The target is a bacterial four helix bundle protein.

Target sequence: MLKDLHERVPKFSKQYKYLLGEKMLGCCAECIVLINQISTERENEKRIVYVSEISINISKLLTYVRVANELHQLGKENAYFFLSEKILDILNQTENWKKFLQKR

Starting nanobody, numbered sequentially rather than by an antibody scheme: QVQLVESGGGLVQAGGSLRLSCGASGTITSLDDFGWYRQASGKQRELVASILSSGSTYYADSVKGRFTISRDNAKNTVYLQMNSLKPEDTAVYYCKAIVFGPTRVREYWGQGTQVTVSS

Computed backbone of the complex, before any changes:
């Protein structure tokens, strides 16, 4: 996922690179921060909160990718669906993780 | 709760045509983006065609020129017209929808419909 975004970000126009590209990479970074927070958290209820925040960030990421596509900033016509497949796969894994935590 | 229902699969001779339909049941929530995937026996599921709410389309190289995706936004229904079918098009075809909801993005899949193209 992050590698694929790196391949697309250089193709943005300079002005859109700072607006959308930085926001998309920021969503990725926030997910890493949340994963690190989960690794030290012992309470299952708090782990569920952090996993839910990861899901929100992944949803925001796909939203930014969709906006970039609508502004024709992704380069190739299949770039959105290629990225969406990877992003949605991660979102599904995150939701399964949340369901597992909810069951204990 | 959104459930996608595919229809239109079946057995067809090479060179023939089929039209797949996919519609939402249960709710009338707007569905934003649609994709058709297929999975042949022993292979990975692959994206065949997609259509965004904007009307923008994508086709895999293996089906470009033979398949046409379309949507009816009023019915939350997507169609896949498959022409000039080949035995290698034999697969289970799955419909997917992406919904950008107020709280998060959601993904819905259909159960799949078998398409078999005899030589």
């Amino acid at each position: 996922m992050l590698k694929d975004l790196h391949e697309r970000v250089p193709k943005f126009s300079k002005q859109y690179k700072y607006l959308l590209g930085e926001k998309m990479l920021g969503c990725c970074a926030e997910c890493i921060v949340l994963i690190n927070q989960i690794s030290t958290e012992r309470e299952n209820e708090k782990r569920i909160v952090y996993v839910s925040e990861i899901s929100i960030n992944i949803s925001k990421l796909l939203t930014y990718v969709r906006v970039a596509n609508e502004l024709h900033q992704l380069g190739k016509e299949n770039a959105y669906f290629f990225l969406s497949e990877k992003i949605l796969d991660i979102l599904n894994q995150t939701e399964n993780w949340k369901k597992f935590l909810q069951k204990r | 709760q959104v459930q996608l229902v595919e229809s239109g699969g079946g057995l067809v001779q090479a060179g023939g045509s089929l039209r797949l339909s996919c519609g939402a049941s249960g709710t009338i929530t707007s569905l934003d983006d649609f994709g058709w995937y297929r999975q042949a026996s022993g292979k990975q599921r692959e994206l065949v065609a997609s259509i965004l709410s904007s009307g923008s389309t994508y086709y895999a190289d293996s089906v470009k020129g033979r398949f046409t995706i379309s949507r009816d936004n009023a019915k939350n229904t997507v169609y896949l017209q498959m022409n000039s079918l080949k035995p290698e098009d034999t697969a289970v075809y799955y419909c997917k929808a992406i919904v950008f909801g107020p709280t998060r993005v959601r993904e819905y899949w259909g159960q799949g419909t078998q398409v078999t193209v005899s030589s």

All structures and outcomes here are computed predictions, and none has been confirmed by experiment.

The first design makes the substitution E107Q in the binder's CDR3. It seems to bind less strongly than the incumbent, here the starting nanobody, in this prediction. E107 rests against the target's L88 and hydrogen-bonds to its N92. Glutamine keeps the L88 contact but drops the hydrogen bond, and the backbone of binder V105 loses its bond to target S59. Those losses may loosen the loop's hold.

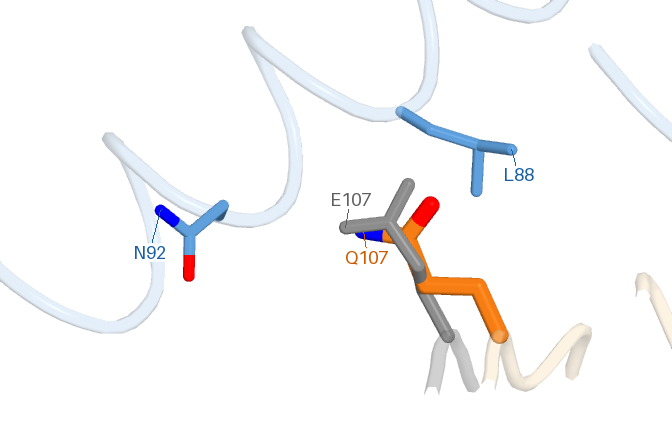
E107Q beside target L88 and N92, with the old side chain in gray, the new one in orange and target residues in blue. Each close-up shows one of several predicted models, with close polar atoms joined by dashes; the text goes by what most predictions agree on, which may be fewer bonds.

Next comes F34L in CDR1, which is predicted to be indistinguishable from the incumbent. Phenylalanine and leucine both only graze the target's F81, so the position probably contributes little directly. Elsewhere, binder D33 settles against target Y80 and binder K96 gains a hydrogen bond to target S84, while binder E107 loses its bond to N92. The substitution is not kept.

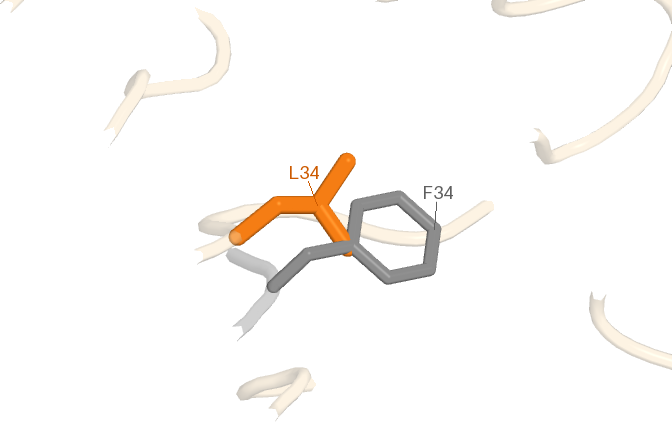
F34L, with no target residue near enough to be drawn.

S50A, in CDR2, leaves predicted binding unchanged. Alanine lies against the target's F81 just as serine does, and binder Y58 now reaches that ring too. The serine hydroxyl apparently does little for the interface, but removing it brings no advantage, so S50 stays.

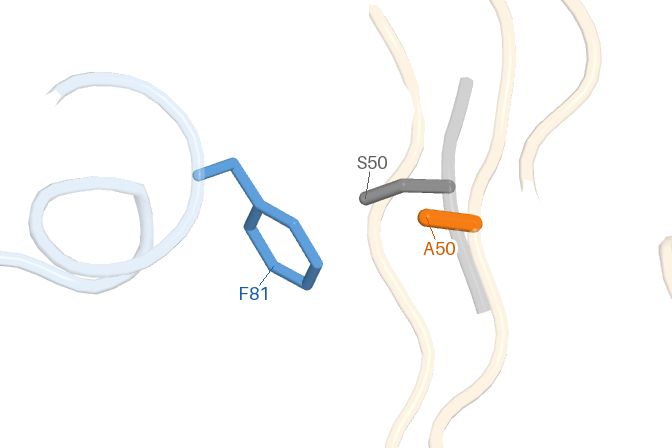
S50A next to target F81.

In this model, Y58L in CDR2 appears to make the nanobody a worse binder. The tyrosine leans on the target's N78, whereas the leucine variant cannot be placed on the target with confidence. The broad ring may help seat the starting design, though there are no reliable new contacts to check that against.

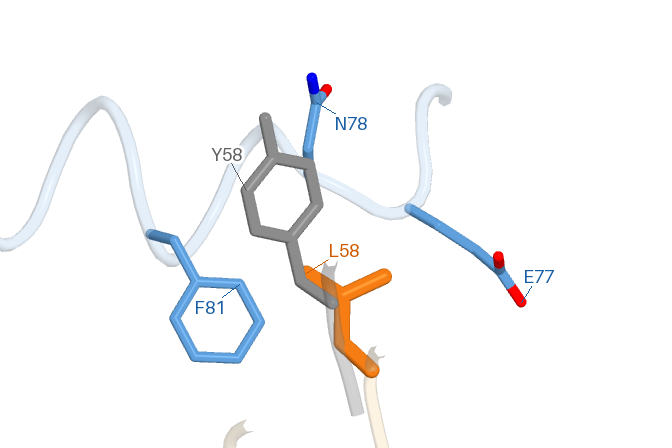
Y58L with target E77, N78 and F81.

A design pairing S50A with I98V in CDR3 is predicted to bind about as strongly as the incumbent. A50 again meets the target's F81. Valine, one carbon shorter than isoleucine, only brushes the target's L88, where I98 sits snugly. Meanwhile binder D32 comes up against target R66, and binder Y58 against F81. The thinner contact at L88 seems tolerable in this combination, but neither substitution is carried forward.

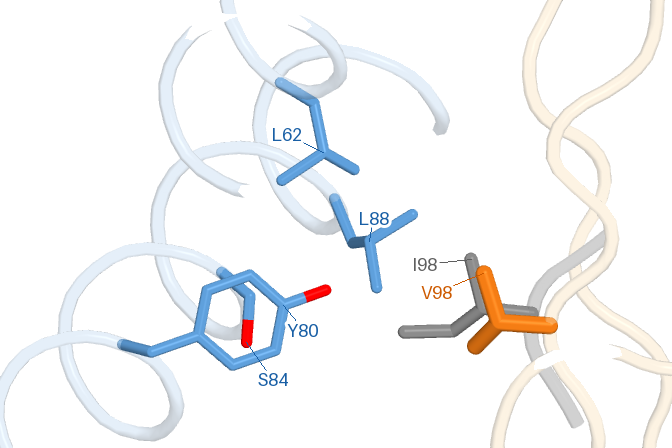
I98V among target L62, Y80, S84 and L88.

With D33V in CDR1, the prediction is far looser binding. The aspartate forms a salt bridge with the target's R66 and a hydrogen bond with its Y80. Valine's hydrocarbon side chain can make neither, and the variant has no dependable docked position. The likely lesson is that the starting design relies on a polar, negatively charged partner for this patch.

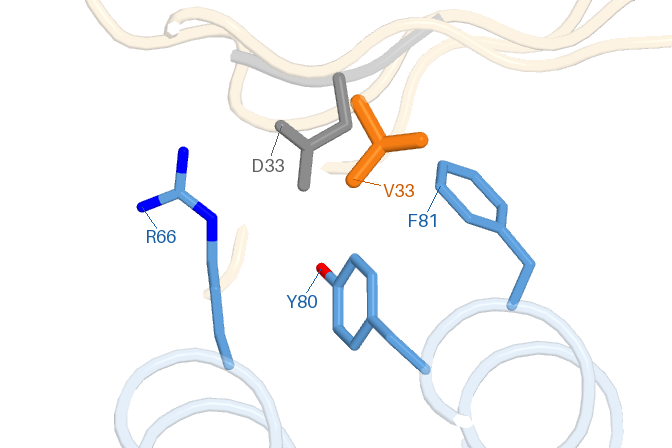
D33V laid onto the earlier design's pose, with target R66, Y80 and F81.

Two CDR3 substitutions together, R104N and E107S, weaken predicted binding. R104 lies along the target's E95 and forms a salt bridge with it, despite the like charge of target K98 nearby. The shorter, neutral asparagine finds no lasting partner. Serine at 107 gives up the hydrogen bond to N92 and hardly reaches L88.

Binder K96 gains a salt bridge to target E85 and binder V105 moves against L88, but these do not make up the difference. Shortening the two side chains plausibly costs the loop its reach, although the loss cannot be assigned to either one.

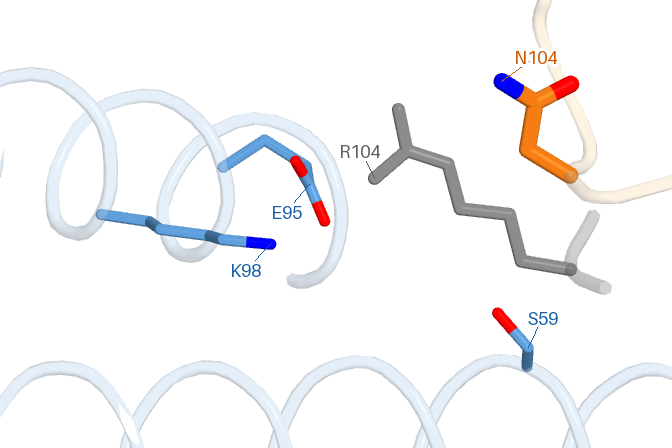
R104N near target S59, E95 and K98.

In this model, S50R appears to make the nanobody a better binder. Serine offers only a contact with the target's F81. Arginine keeps that contact and extends farther, hydrogen-bonding to target S84 and forming a salt bridge with target E85. Around it, binder Y58 meets F81, binder K96 also pairs with E85, and binder R104 lies against target I56.

Since alanine made no difference here, the gain probably comes from what arginine adds: a long stem to lay against an aromatic ring, and a positive tip for the polar and acidic residues one helical turn along. The S50R design becomes the incumbent.

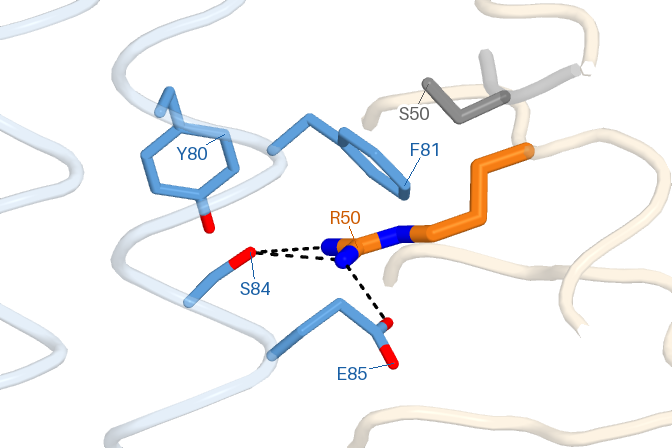
S50R with target Y80, F81, S84 and E85.

E107Q returns, now on top of S50R, and the modelled variant seems to bind more strongly than the incumbent. In this background E107 touches the target's L88 but has no hydrogen bond to N92 to lose. Glutamine keeps the contact and adds a hydrogen bond to the L88 backbone, as its amide can donate to a carbonyl where a charged glutamate cannot. Binder V105 also gains a contact with target L91, while binder K96 loses its salt bridge to E85.

The same substitution has now gone both ways, perhaps because it costs a hydrogen bond in one setting and supplies one in the other. Q107 joins R50 in the incumbent.

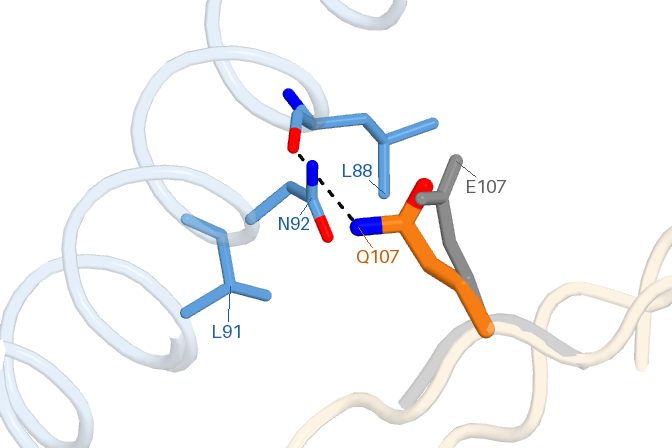
E107Q in the S50R background, with target L88, L91 and N92.

The pair Y58P and I98F is predicted to bind far more loosely. In the incumbent, Y58 spreads across the target's N78, F81 and F82, and I98 rests on its L88. The variant yields no trustworthy arrangement on the target. Proline removes the ring and constrains the backbone, while phenylalanine may be too bulky for the space by L88. Either or both could be responsible.

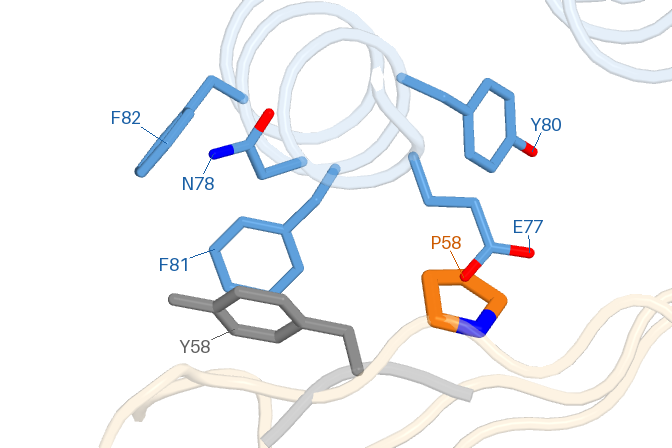
Y58P with target E77, N78, Y80, F81 and F82.

Y58L, tried on the incumbent carrying R50 and Q107, leaves predicted binding about the same. Leucine lets go of the target's N78 and F82 but stays against F81. A smaller hydrophobic side chain seems sufficient now, though it was not in the starting design, possibly because R50 helps secure the same patch. With nothing gained, Y58 stays.

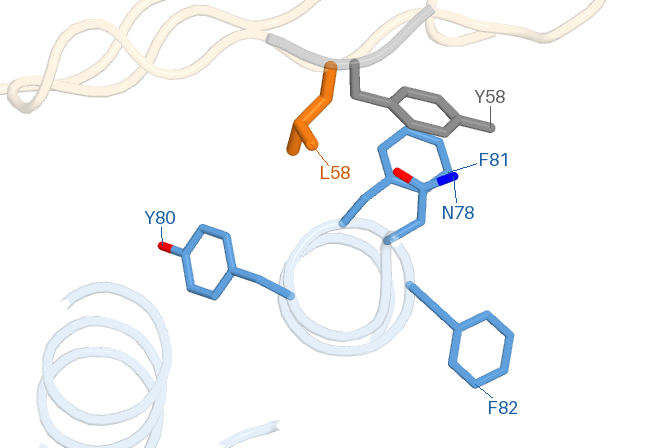
Y58L near target N78, Y80, F81 and F82.

In this model, Y58E appears to leave the binder worse at holding the target. Glutamate still touches the target's N78 and F81 and loses only F82. Leucine retained less and fared better, so the contacts alone do not explain the result. A reasonable inference is that a carboxylate, which is costly to pull out of water, suits this aromatic surface poorly.

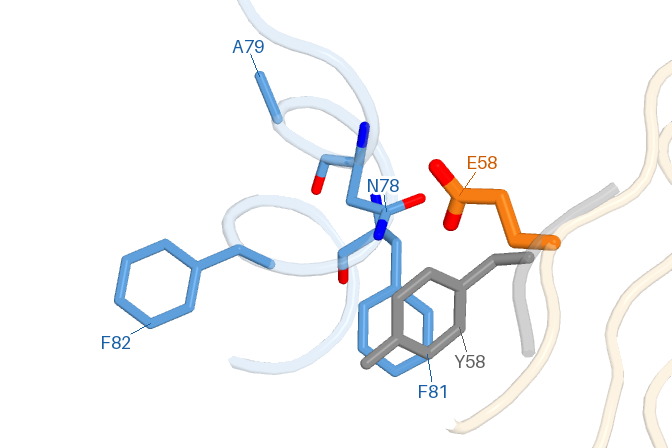
Y58E with target N78, A79, F81 and F82.

The design combining L52I in CDR2 with I98V is predicted to bind more strongly than the incumbent. Isoleucine sits against the target's Y80 and F81, as leucine does, and valine maintains the contact with its L88. With the partners unchanged, the contacts offer no clear explanation, though a subtly better fit of these branched side chains is possible. I98V was neutral alongside S50A, but that was a different background, so neither substitution can claim the credit. Both are carried into the new incumbent.

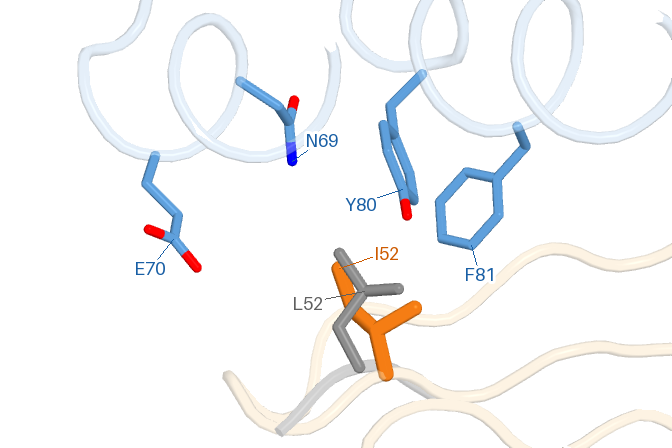
L52I with target N69, E70, Y80 and F81.

For F100Q in CDR3, the expectation is much looser binding. The phenylalanine ring nestles against the target's L62, T63 and R66. Glutamine loses L62 and only skims the other two. This site appears to need a broad nonpolar face, which a flexible amide cannot provide.

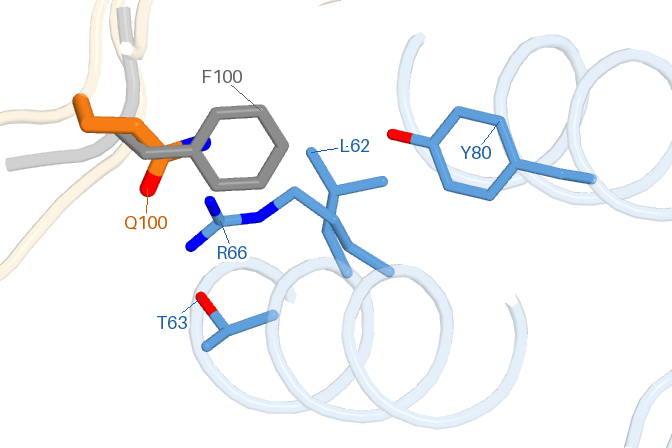
F100Q with target L62, T63, R66 and Y80.

F100Y also weakens predicted binding, though less severely. Tyrosine keeps the ring against the target's L62 and R66 and adds a hydrogen bond to its Y80, but the T63 contact disappears. Accommodating the hydroxyl may shift the ring from its best position, so a new hydrogen bond need not be a net gain. F100 stays.

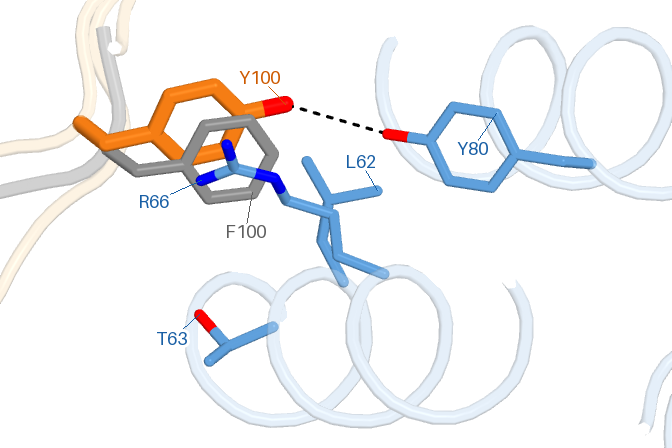
F100Y with target L62, T63, R66 and Y80.

In this model, D32Y in CDR1 appears to make binding no better or worse. D32 both touches the target's R66 and forms a salt bridge with it. Tyrosine keeps the contact without the charge pairing, and the neighboring binder residue D33 picks up a hydrogen bond to target Y80. That bond and a ring against arginine may offset the lost salt bridge. The incumbent is retained.

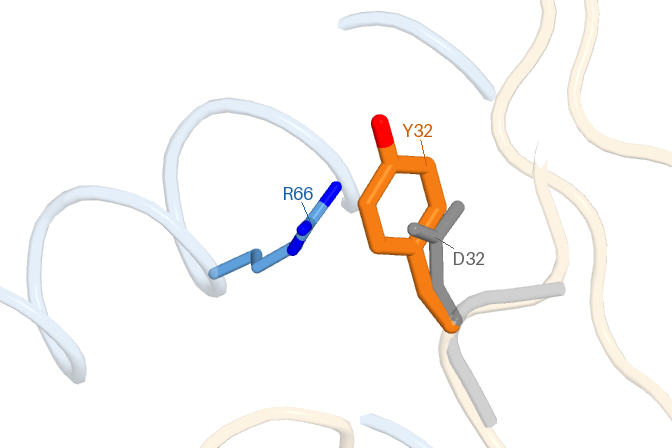
D32Y beside target R66.

The best design overall carries S50R, L52I, I98V and E107Q. It is predicted to bind far better than the starting nanobody, and its interface is modelled with confidence.

Final sequence: QVQLVESGGGLVQAGGSLRLSCGASGTITSLDDFGWYRQASGKQRELVARIISSGSTYYADSVKGRFTISRDNAKNTVYLQMNSLKPEDTAVYYCKAVVFGPTRVRQYWGQGTQVTVSS

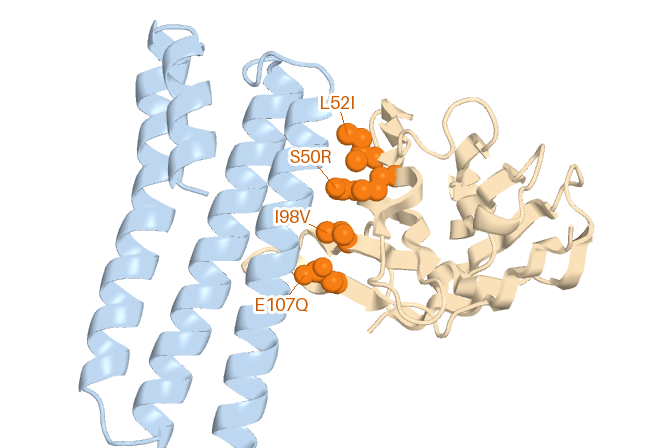
The whole final complex, with the target in pale blue, the binder in pale orange and the side chains that differ from the start as orange spheres.

The predictions favor a binder that covers the hydrophobic patches on this target's helices and meets the charges beside them. At binder position 50 they favor arginine, which spans the target's F81, S84 and E85, with framework residues Y37 and L47 also meeting E85. Position 100 does best with phenylalanine against L62, T63 and R66. Branched hydrophobic residues suit position 52, on Y80 and F81, and position 98, on L88. Position 58 favors tyrosine, with leucine acceptable in the background carrying R50 and Q107.

Among the other polar contacts, the predictions favor keeping aspartate at 33, near the target's R66 and Y80, although D32 supplies the salt bridge to R66 in the final design. The best design also retains R104 for the target's E95 and V105 along its S59, L62 and L91. Glutamine at 107 is favored once R50 is present, where it can bond to the L88 backbone.

The changes to avoid, by these predictions, are valine at 33, glutamate at 58, and glutamine or tyrosine at 100, along with the pairing of proline at 58 with phenylalanine at 98 and the joint shortening of 104 and 107. Positions 58 and 107 both responded differently as the binder changed, so a substitution that disappoints in one background can be worth retesting in another.